The target is the phosphotransferase system cellobiose-specific component IIA.

Target sequence: MKLEEKVFGIIAEAGDAKSDIMYSLKKIKEGNYNEARTLISQSSKKLESASKIHIELLSEAMNSKDENTNFLVVHSEDHYSNAVFAQSLVSELIDIFEIIDPRNK

Starting binder sequence: NDVFEEVKEIASKIFSKVKEPILNNPGASEGTLELGLELVEVIIEIAYEMKLDDGEVDEEIKEEIDEAYDEIIEEAEEFVKEVEEAQ

Backbone model:
């Protein structure tokens, strides 16, 4: 797999994961906590896939002196890190909302 | 106590978690700030749905929700200006 394909693969997988994460909040809005947690679980699988590509990309970057290669690696890391951060925040929100939600009482 | 007050505290805590990485690294991702604003907005919408479904929403409660939303948005806009001026 070419370097550029790996970069786009990370961005695509991280983007798909973030979409699942943000969509889980729509399920909370509807009161469907099980569906929200299923979406978080799905996002974890996508982030795991992105992480595997990221490890390969770091190995290639260590062997490269090309400035464009290093920039592409950093850019892909920004997308991955944003999705991981979103998952962390939303996962915490889901737990808190379930506790305080009066709709199930 | 009041579910709405708890939700306002959650929204404030989430935005604080977003502000910290940006303040520590002012060149921080525009995506991080955008995420924080989206989460705050959704949190307030969820709070509104919880009160609506519970059947406790009247004009006074709706006005409180609108005021809380406006305060959070105004605070977020001020934070964006501070970040832009620091750069």
């Amino acid at each position: 797999m070419k370097l550029e394909e790996k970069v786009f693969g990370i961005i695509a997988e991280a983007g798909d994961a973030k979409s699942d994460i943000m969509y889980s909040l729509k399920k909370i809005k509807e009161g469907n906590y099980n569906e929200a947690r299923t979406l978080i679980s799905q996002s974890s699988k996508k982030l795991e896939s992105a992480s595997k590509i990221h490890i390969e990309l770091l190995s290639e970057a260590m062997n490269s002196k090309d400035e464009n290669t290093n920039f592409l690696v950093v850019h892909s890391e920004d997308h991955y890190s944003n999705a991981v951060f979103a998952q962390s925040l939303v996962s915490e929100l889901i737990d808190i909302f379930e506790i305080i939600d009066p709709r199930n009482k | 106590n009041d579910v709405f007050e708890e939700v306002k505290e959650i929204a404030s805590k989430i935005f604080s978690k977003v502000k910290e990485p940006i303040l520590n690294n002012p060149g921080a991702s525009e995506g991080t700030l955008e995420l924080g604003l989206e989460l705050v907005e959704v949190i307030i919408e969820i709070a509104y749905e919880m009160k609506l479904d519970d059947g406790e929403v009247d004009e006074e409660i709706k006005e409180e929700i609108d005021e809380a939303y406006d305060e959070i948005i105004e605070e977020a806009e001020e934070f964006v200006k501070e970040v832009e001026e620091a750069q």

Every structure and every effect described here is computed by a structure prediction model, and none has been confirmed by experiment.

## Design 1: L35Q

The first substitution, L35Q, falls in helix 2 of the binder. It is predicted to destabilize the complex by a large margin. In the starting design, Leu35 rests against the target's Phe85 and Ala86. Gln35 turns instead to the target's Lys18 and Asn82. Nearby, the binder loses Lys17's salt bridge with Glu92, Gly31's backbone hydrogen bond to Asn82 and Thr32's contact with Phe85. A likely reason is that a polar amide is a poor substitute for a greasy side chain beside Phe85. The starting design remains the running best.

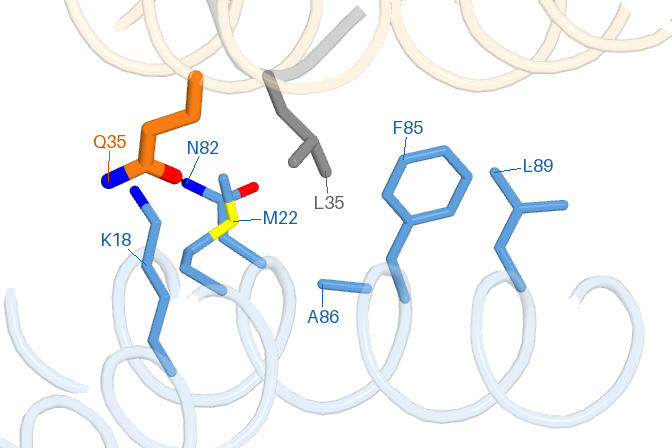
Close-up of L35Q, with the old side chain in gray, the new one in orange and the target's Lys18, Met22, Asn82, Phe85, Ala86 and Leu89 in blue. Throughout, dashed lines are the polar contacts of just the one model drawn; the text follows the consensus of the predictions, so the two can differ.

## Design 2: V3I

V3I adds one carbon to a side chain near the start of helix 1. Predicted binding is improved, a plain gain. Val3 touches the target's Pro102, whereas Ile3 reaches the target's Ile100. Two contacts also appear elsewhere: binder Lys13 forms a salt bridge with the target's Glu92, and binder Asp54 meets Pro102. The larger hydrophobic side chain probably suits Ile100, though the calculation does not separate its share from that of the other new contacts. V3I is carried forward, and this design becomes the running best.

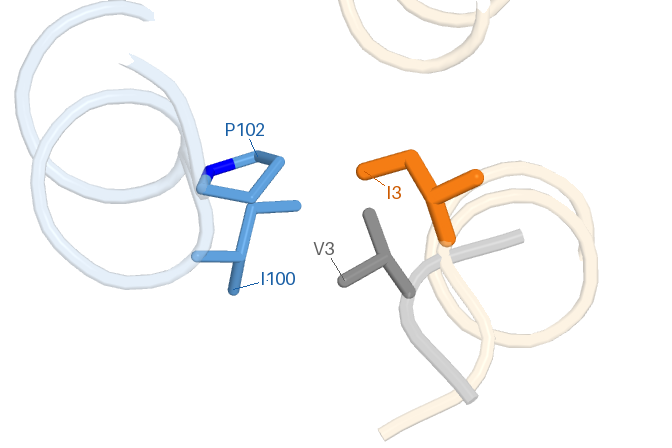
Close-up of V3I, with the target's Ile100 and Pro102.

## Design 3: G27T

G27T changes the loop between helices 1 and 2. Predicted binding is essentially unchanged. Gly27 has no lasting contact with the target, and Thr27 only grazes the target's Asp78. Binder Asp54 loses its contact with Pro102 at the same time. So slight a touch at the rim plausibly contributes little either way. The substitution is not kept, and the V3I design stays the running best.

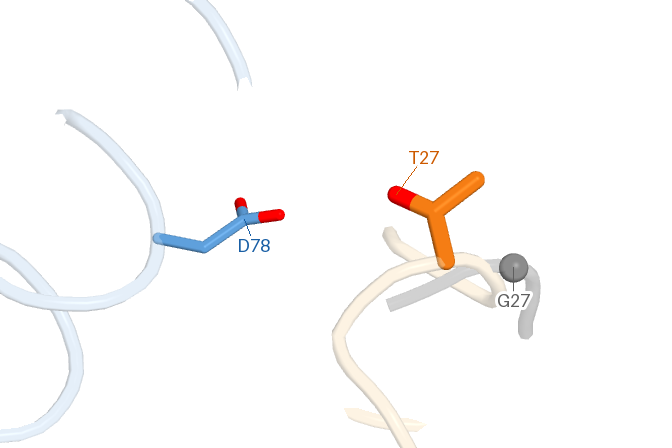
Close-up of G27T, with the target's Asp78.

## Design 4: K17A

K17A removes a long, positively charged side chain from helix 1. The calculation sees no real difference from the running best. Lys17 lies along the target's Leu89 and pairs with the negative charge of Glu92. Ala17 keeps only faint contact with Phe85 and Leu89, and Lys13's salt bridge with Glu92 and Asp54's contact with Pro102 vanish too. Since losing both salt bridges leaves the prediction level, these charge pairs seem to add little here. Lys17 is retained.

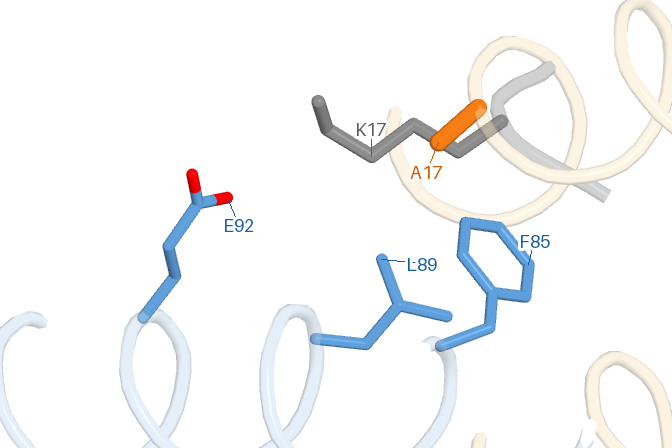
Close-up of K17A, with the target's Phe85, Leu89 and Glu92.

## Design 5: V18T

V18T swaps two side chains of nearly equal size, late in helix 1. It is disfavored by the calculation, a plain loss. Both Val18 and Thr18 sit against the target's Phe85, so the main contact survives. What changes is polarity: threonine brings a hydroxyl group to an aromatic, hydrophobic neighbor, which may explain the result. Three contacts also disappear elsewhere, namely Glu6 with Ile100, Lys13 with Glu92 and Asp54 with Pro102. The running best keeps Val18.

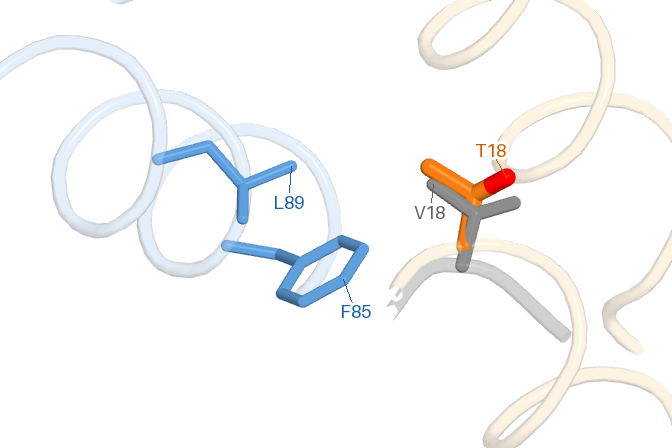
Close-up of V18T, with the target's Phe85 and Leu89.

## Design 6: V18F

V18F tests the same position with a large aromatic ring. A large predicted loss follows. Phe18 touches the target's Phe85 and also Leu89, so it gains a contact that Val18 lacks. Its neighbors fare less well: Leu35 comes away from Phe85, Ile46 from Leu25, and Lys13 loses its salt bridge with Glu92. The ring is probably too bulky for the space, costing more around it than it gains. Val18 stays in the running best.

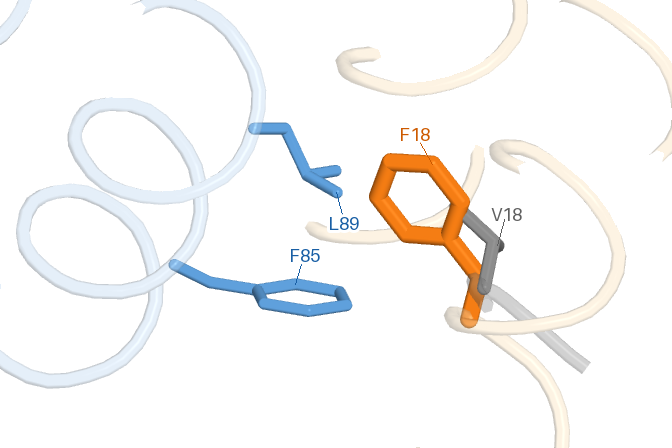
Close-up of V18F, with the target's Phe85 and Leu89.

## Design 7: T32Q

T32Q lengthens a polar side chain near the start of helix 2. Predicted binding is reduced. Thr32 touches the target's Phe85, and so does Gln32; the only recorded loss is Asp54's contact with Pro102, well away from the change. The contacts therefore do not explain the result by themselves. One possibility is that glutamine's longer, more flexible amide side chain is a less comfortable neighbor for an aromatic ring than compact threonine. Thr32 is kept.

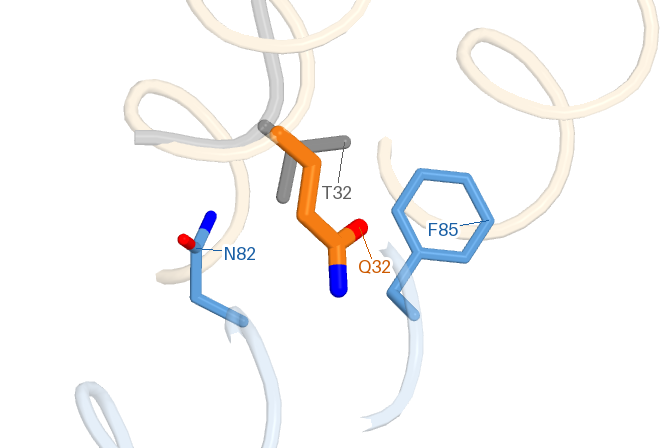
Close-up of T32Q, with the target's Asn82 and Phe85.

## Design 8: I14V

I14V trims one carbon from a hydrophobic side chain in the middle of helix 1. The substitution is predicted to destabilize the complex, a plain loss. Ile14 and Val14 both meet the target's Leu93, so the contact persists with a smaller side chain. Reduced hydrophobic bulk is the simplest explanation. Lys13's salt bridge with Glu92 and Asp54's contact with Pro102 are lost as well, but both are also missing from the K17A design, where the prediction holds level. Ile14 remains.

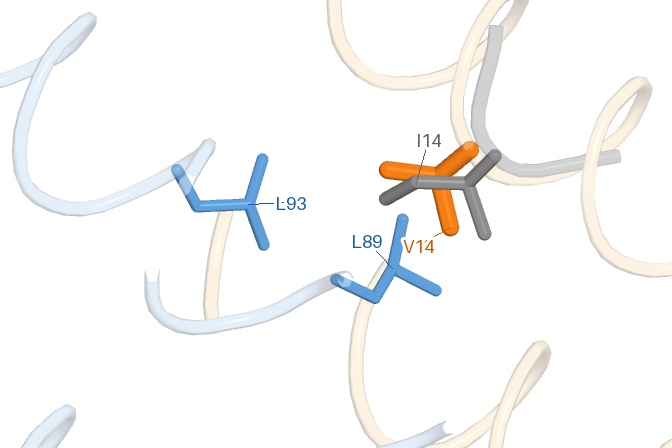
Close-up of I14V, with the target's Leu89 and Leu93.

## Design 9: D54E

D54E lengthens an acidic side chain late in helix 2 while preserving its charge. It leaves the prediction about where it was. Asp54 touches the target's Pro102, Glu54 does the same, and no other contact changes. With charge and contact both conserved, a level result is unsurprising. The running best is still the V3I design, with Asp54.

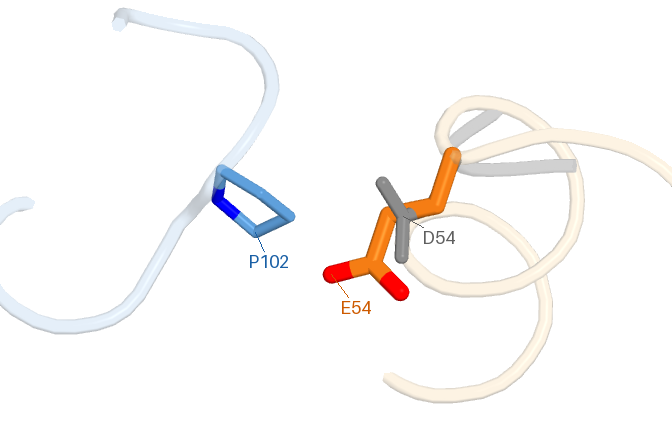
Close-up of D54E, with the target's Pro102.

## Design 10: M50I

M50I replaces a long, flexible hydrophobic side chain in helix 2 with a shorter, branched one. It is favored by the calculation, a plain gain. Met50 spans the target's Phe97, Asp101, Pro102 and Arg103; Ile50 gives up Phe97 but holds the other three. Binder Val7 now covers Phe97, and Leu39 adds Leu93, while Ile46 loses Leu25 and Asp54 loses Pro102. Perhaps the more compact side chain leaves room for the neighbors to settle against the target. M50I joins V3I in the new running best.

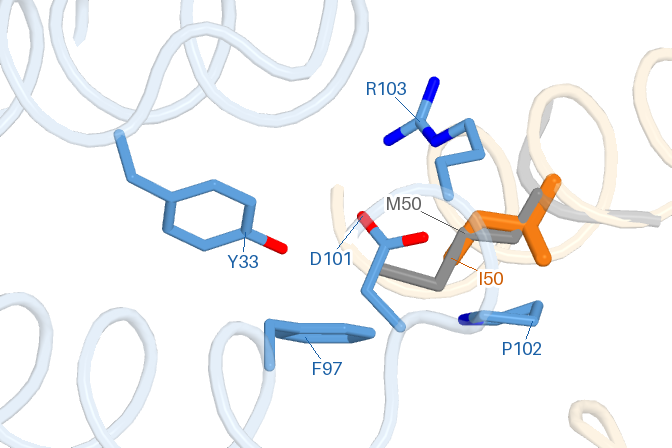
Close-up of M50I, with the target's Tyr33, Phe97, Asp101, Pro102 and Arg103.

## Design 11: G27T

G27T returns, now on the V3I/M50I background. Predicted binding is again about the same. As before, Gly27 makes no steady contact and Thr27 only brushes the target's Asp78. This time nothing else is lost, which agrees with the idea that a small side chain at this loop position has little influence. The running best keeps Gly27.

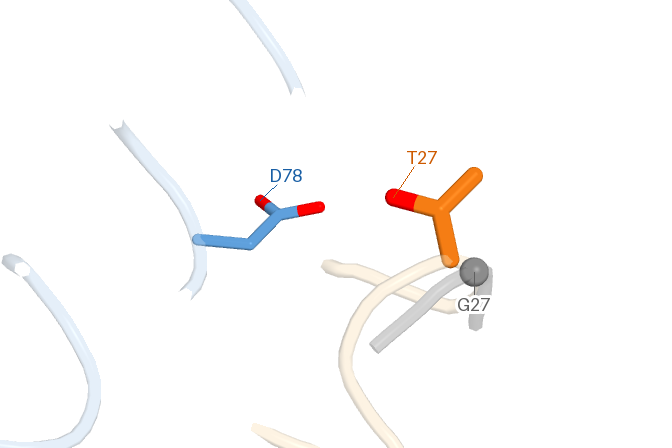
Close-up of G27T on the newer background, with the target's Asp78.

## Design 12: D53W

D53W puts a large aromatic side chain in place of a small acidic one, late in helix 2. The result is a large predicted loss. Asp53 lies against the target's Arg103, and Trp53 touches both Arg103 and Pro102. An added contact thus comes with a much poorer prediction. Trading a negative charge beside a positively charged arginine for a bulky, neutral ring is a plausible cause. Asp53 stays.

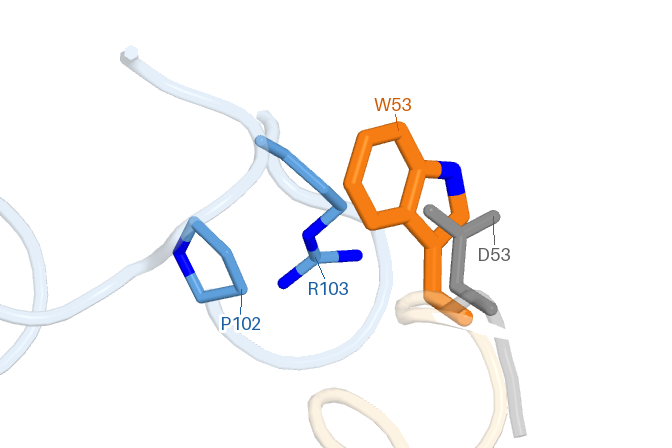
Close-up of D53W, with the target's Pro102 and Arg103.

## Design 13: I43Y

I43Y introduces a larger, aromatic side chain in the middle of helix 2. Predicted binding is unchanged overall, although the binder shifts on the target. Ile43 contacts the target's Leu93 and Phe97, while Tyr43 meets Ile100. In the shifted pose, Thr32 hydrogen-bonds to Asn82, Glu34 touches Met22 and Glu38 forms a salt bridge with Lys29. Against that, Ile3 and Glu6 lose Ile100, and Val7 loses Phe97. These gains and losses appear to offset one another. Ile43 is retained.

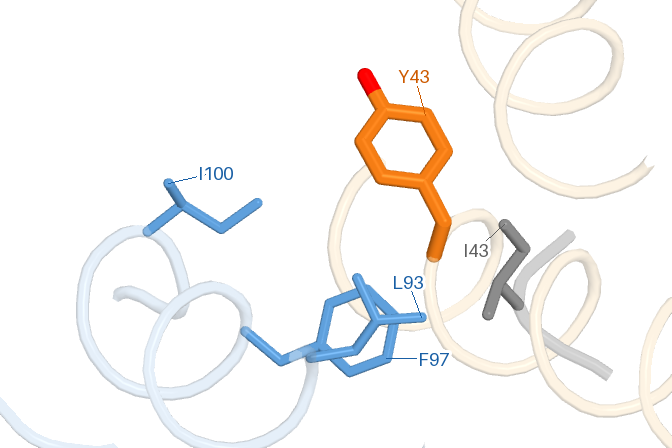
Close-up of I43Y, with the target's Leu93, Phe97 and Ile100.

## Design 14: L35Y

L35Y revisits position 35 with a large aromatic side chain that carries a hydroxyl group. It is strongly disfavored by the calculation. Leu35 contacts the target's Phe85 and Ala86. Tyr35 keeps Ala86, adds Lys18 and Met22, and its side chain hydrogen-bonds to the backbone of Lys18, but Phe85 is lost. Around it, Ile10 trades Ile96 and Phe97 for Leu93, Glu6 loses Ile100, Ile14 gains Leu89 and Lys17 gains Phe85. Like Gln35, Tyr35 gives up Phe85 for more polar surroundings, which may be the shared weakness. Leu35 stays.

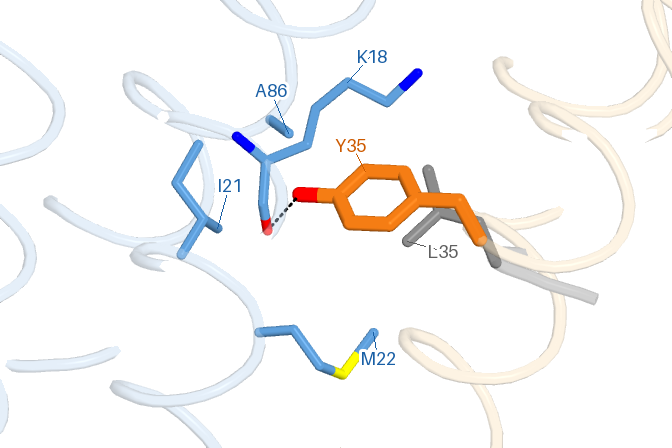
Close-up of L35Y, with the old binder laid onto the new pose and the target's Lys18, Ile21, Met22 and Ala86.

## Design 15: I43A

I43A cuts the side chain at position 43 down to a single methyl group. This brings a plain predicted loss. Ile43's contacts with the target's Leu93 and Phe97 shrink to a faint touch on Phe97, and the binder shifts again. Thr32 gains a hydrogen bond to Asn82, Glu38 a salt bridge with Lys29, and Leu39 a contact with Leu25. Ile3, Glu6 and Val7 lose the same contacts as with Tyr43, so those losses alone cannot account for the poorer result. Missing hydrophobic bulk at position 43 is the likelier cause. The V3I/M50I design remains the running best.

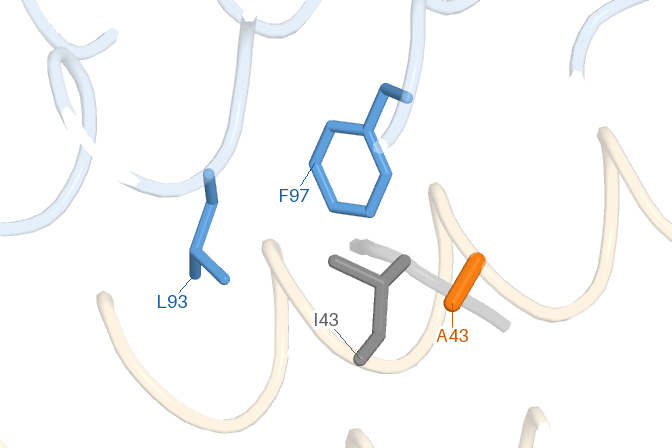
Close-up of I43A, with the target's Leu93 and Phe97.

## Design 16: G31M

G31M gives a side chain to a position that has none, at the start of helix 2. It is predicted to stabilize the complex, a plain gain. Gly31 makes only slight contact with the target's Asn82. Met31 covers Asp78, His79 and Asn82, and its backbone hydrogen-bonds to Asn82. Close by, Asn25 forms a hydrogen bond with Asp78, and Ala28 touches the same residue. A long, flexible side chain probably fills space that glycine leaves empty. G31M is carried forward.

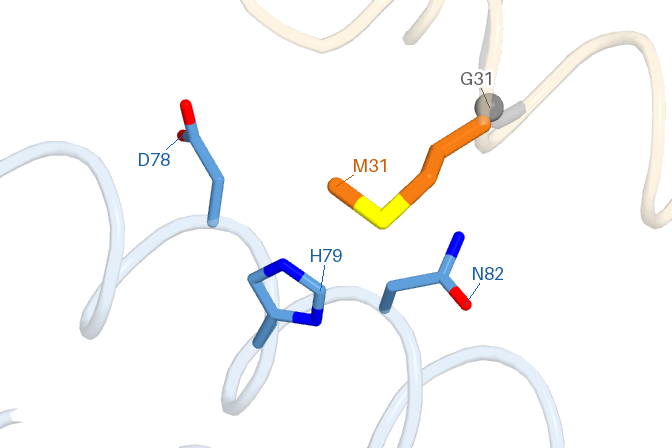
Close-up of G31M, with the target's Asp78, His79 and Asn82.

## The overall best

The best design overall combines V3I/M50I/G31M, and its predicted gain over the starting design is large.

Final binder sequence: NDIFEEVKEIASKIFSKVKEPILNNPGASEMTLELGLELVEVIIEIAYEIKLDDGEVDEEIKEEIDEAYDEIIEEAEEFVKEVEEAQ

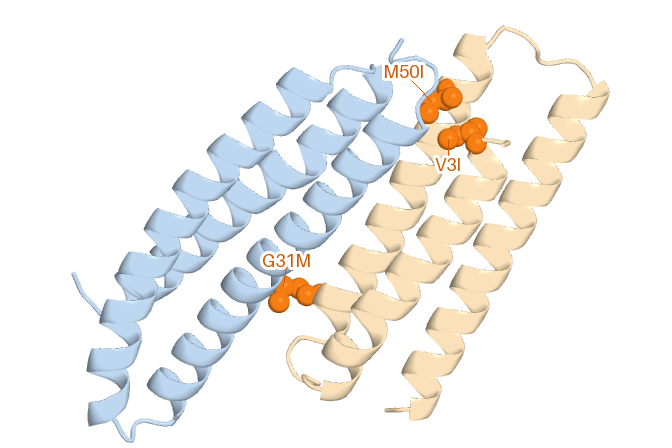
The whole final complex, with the target in pale blue, the binder in pale orange and the side chains that differ from the start as orange spheres.

## What this target wants from a binder

The predictions favor a hydrophobic core built from two binder helices. Position 35 carries much of it: leucine suits Phe85 and Ala86, while glutamine and tyrosine both cost heavily. Position 18 wants a side chain that is both nonpolar and modest in size, as valine is. Position 14 favors isoleucine's full bulk against Leu93. Position 43 also needs bulk, but isoleucine and tyrosine score alike there, so shape matters less than size.

At the edges, the predictions favor isoleucine at position 3 near Ile100, isoleucine at position 50 beside Asp101, Pro102 and Arg103, and methionine at position 31 over Asp78, His79 and Asn82. Neighboring contacts change with each of these, so the side chain's own share is uncertain. Threonine is preferred to glutamine at position 32, for reasons the contacts leave open.

Charge matters unevenly. Aspartate at position 53 suits Arg103 far better than tryptophan does, whereas the salt bridges to Glu92 look dispensable. Positions 27 and 54 tolerate the changes tried. The main things to avoid are polar groups facing Phe85, oversized rings in tight places, and the assumption that more contacts mean a better predicted binder.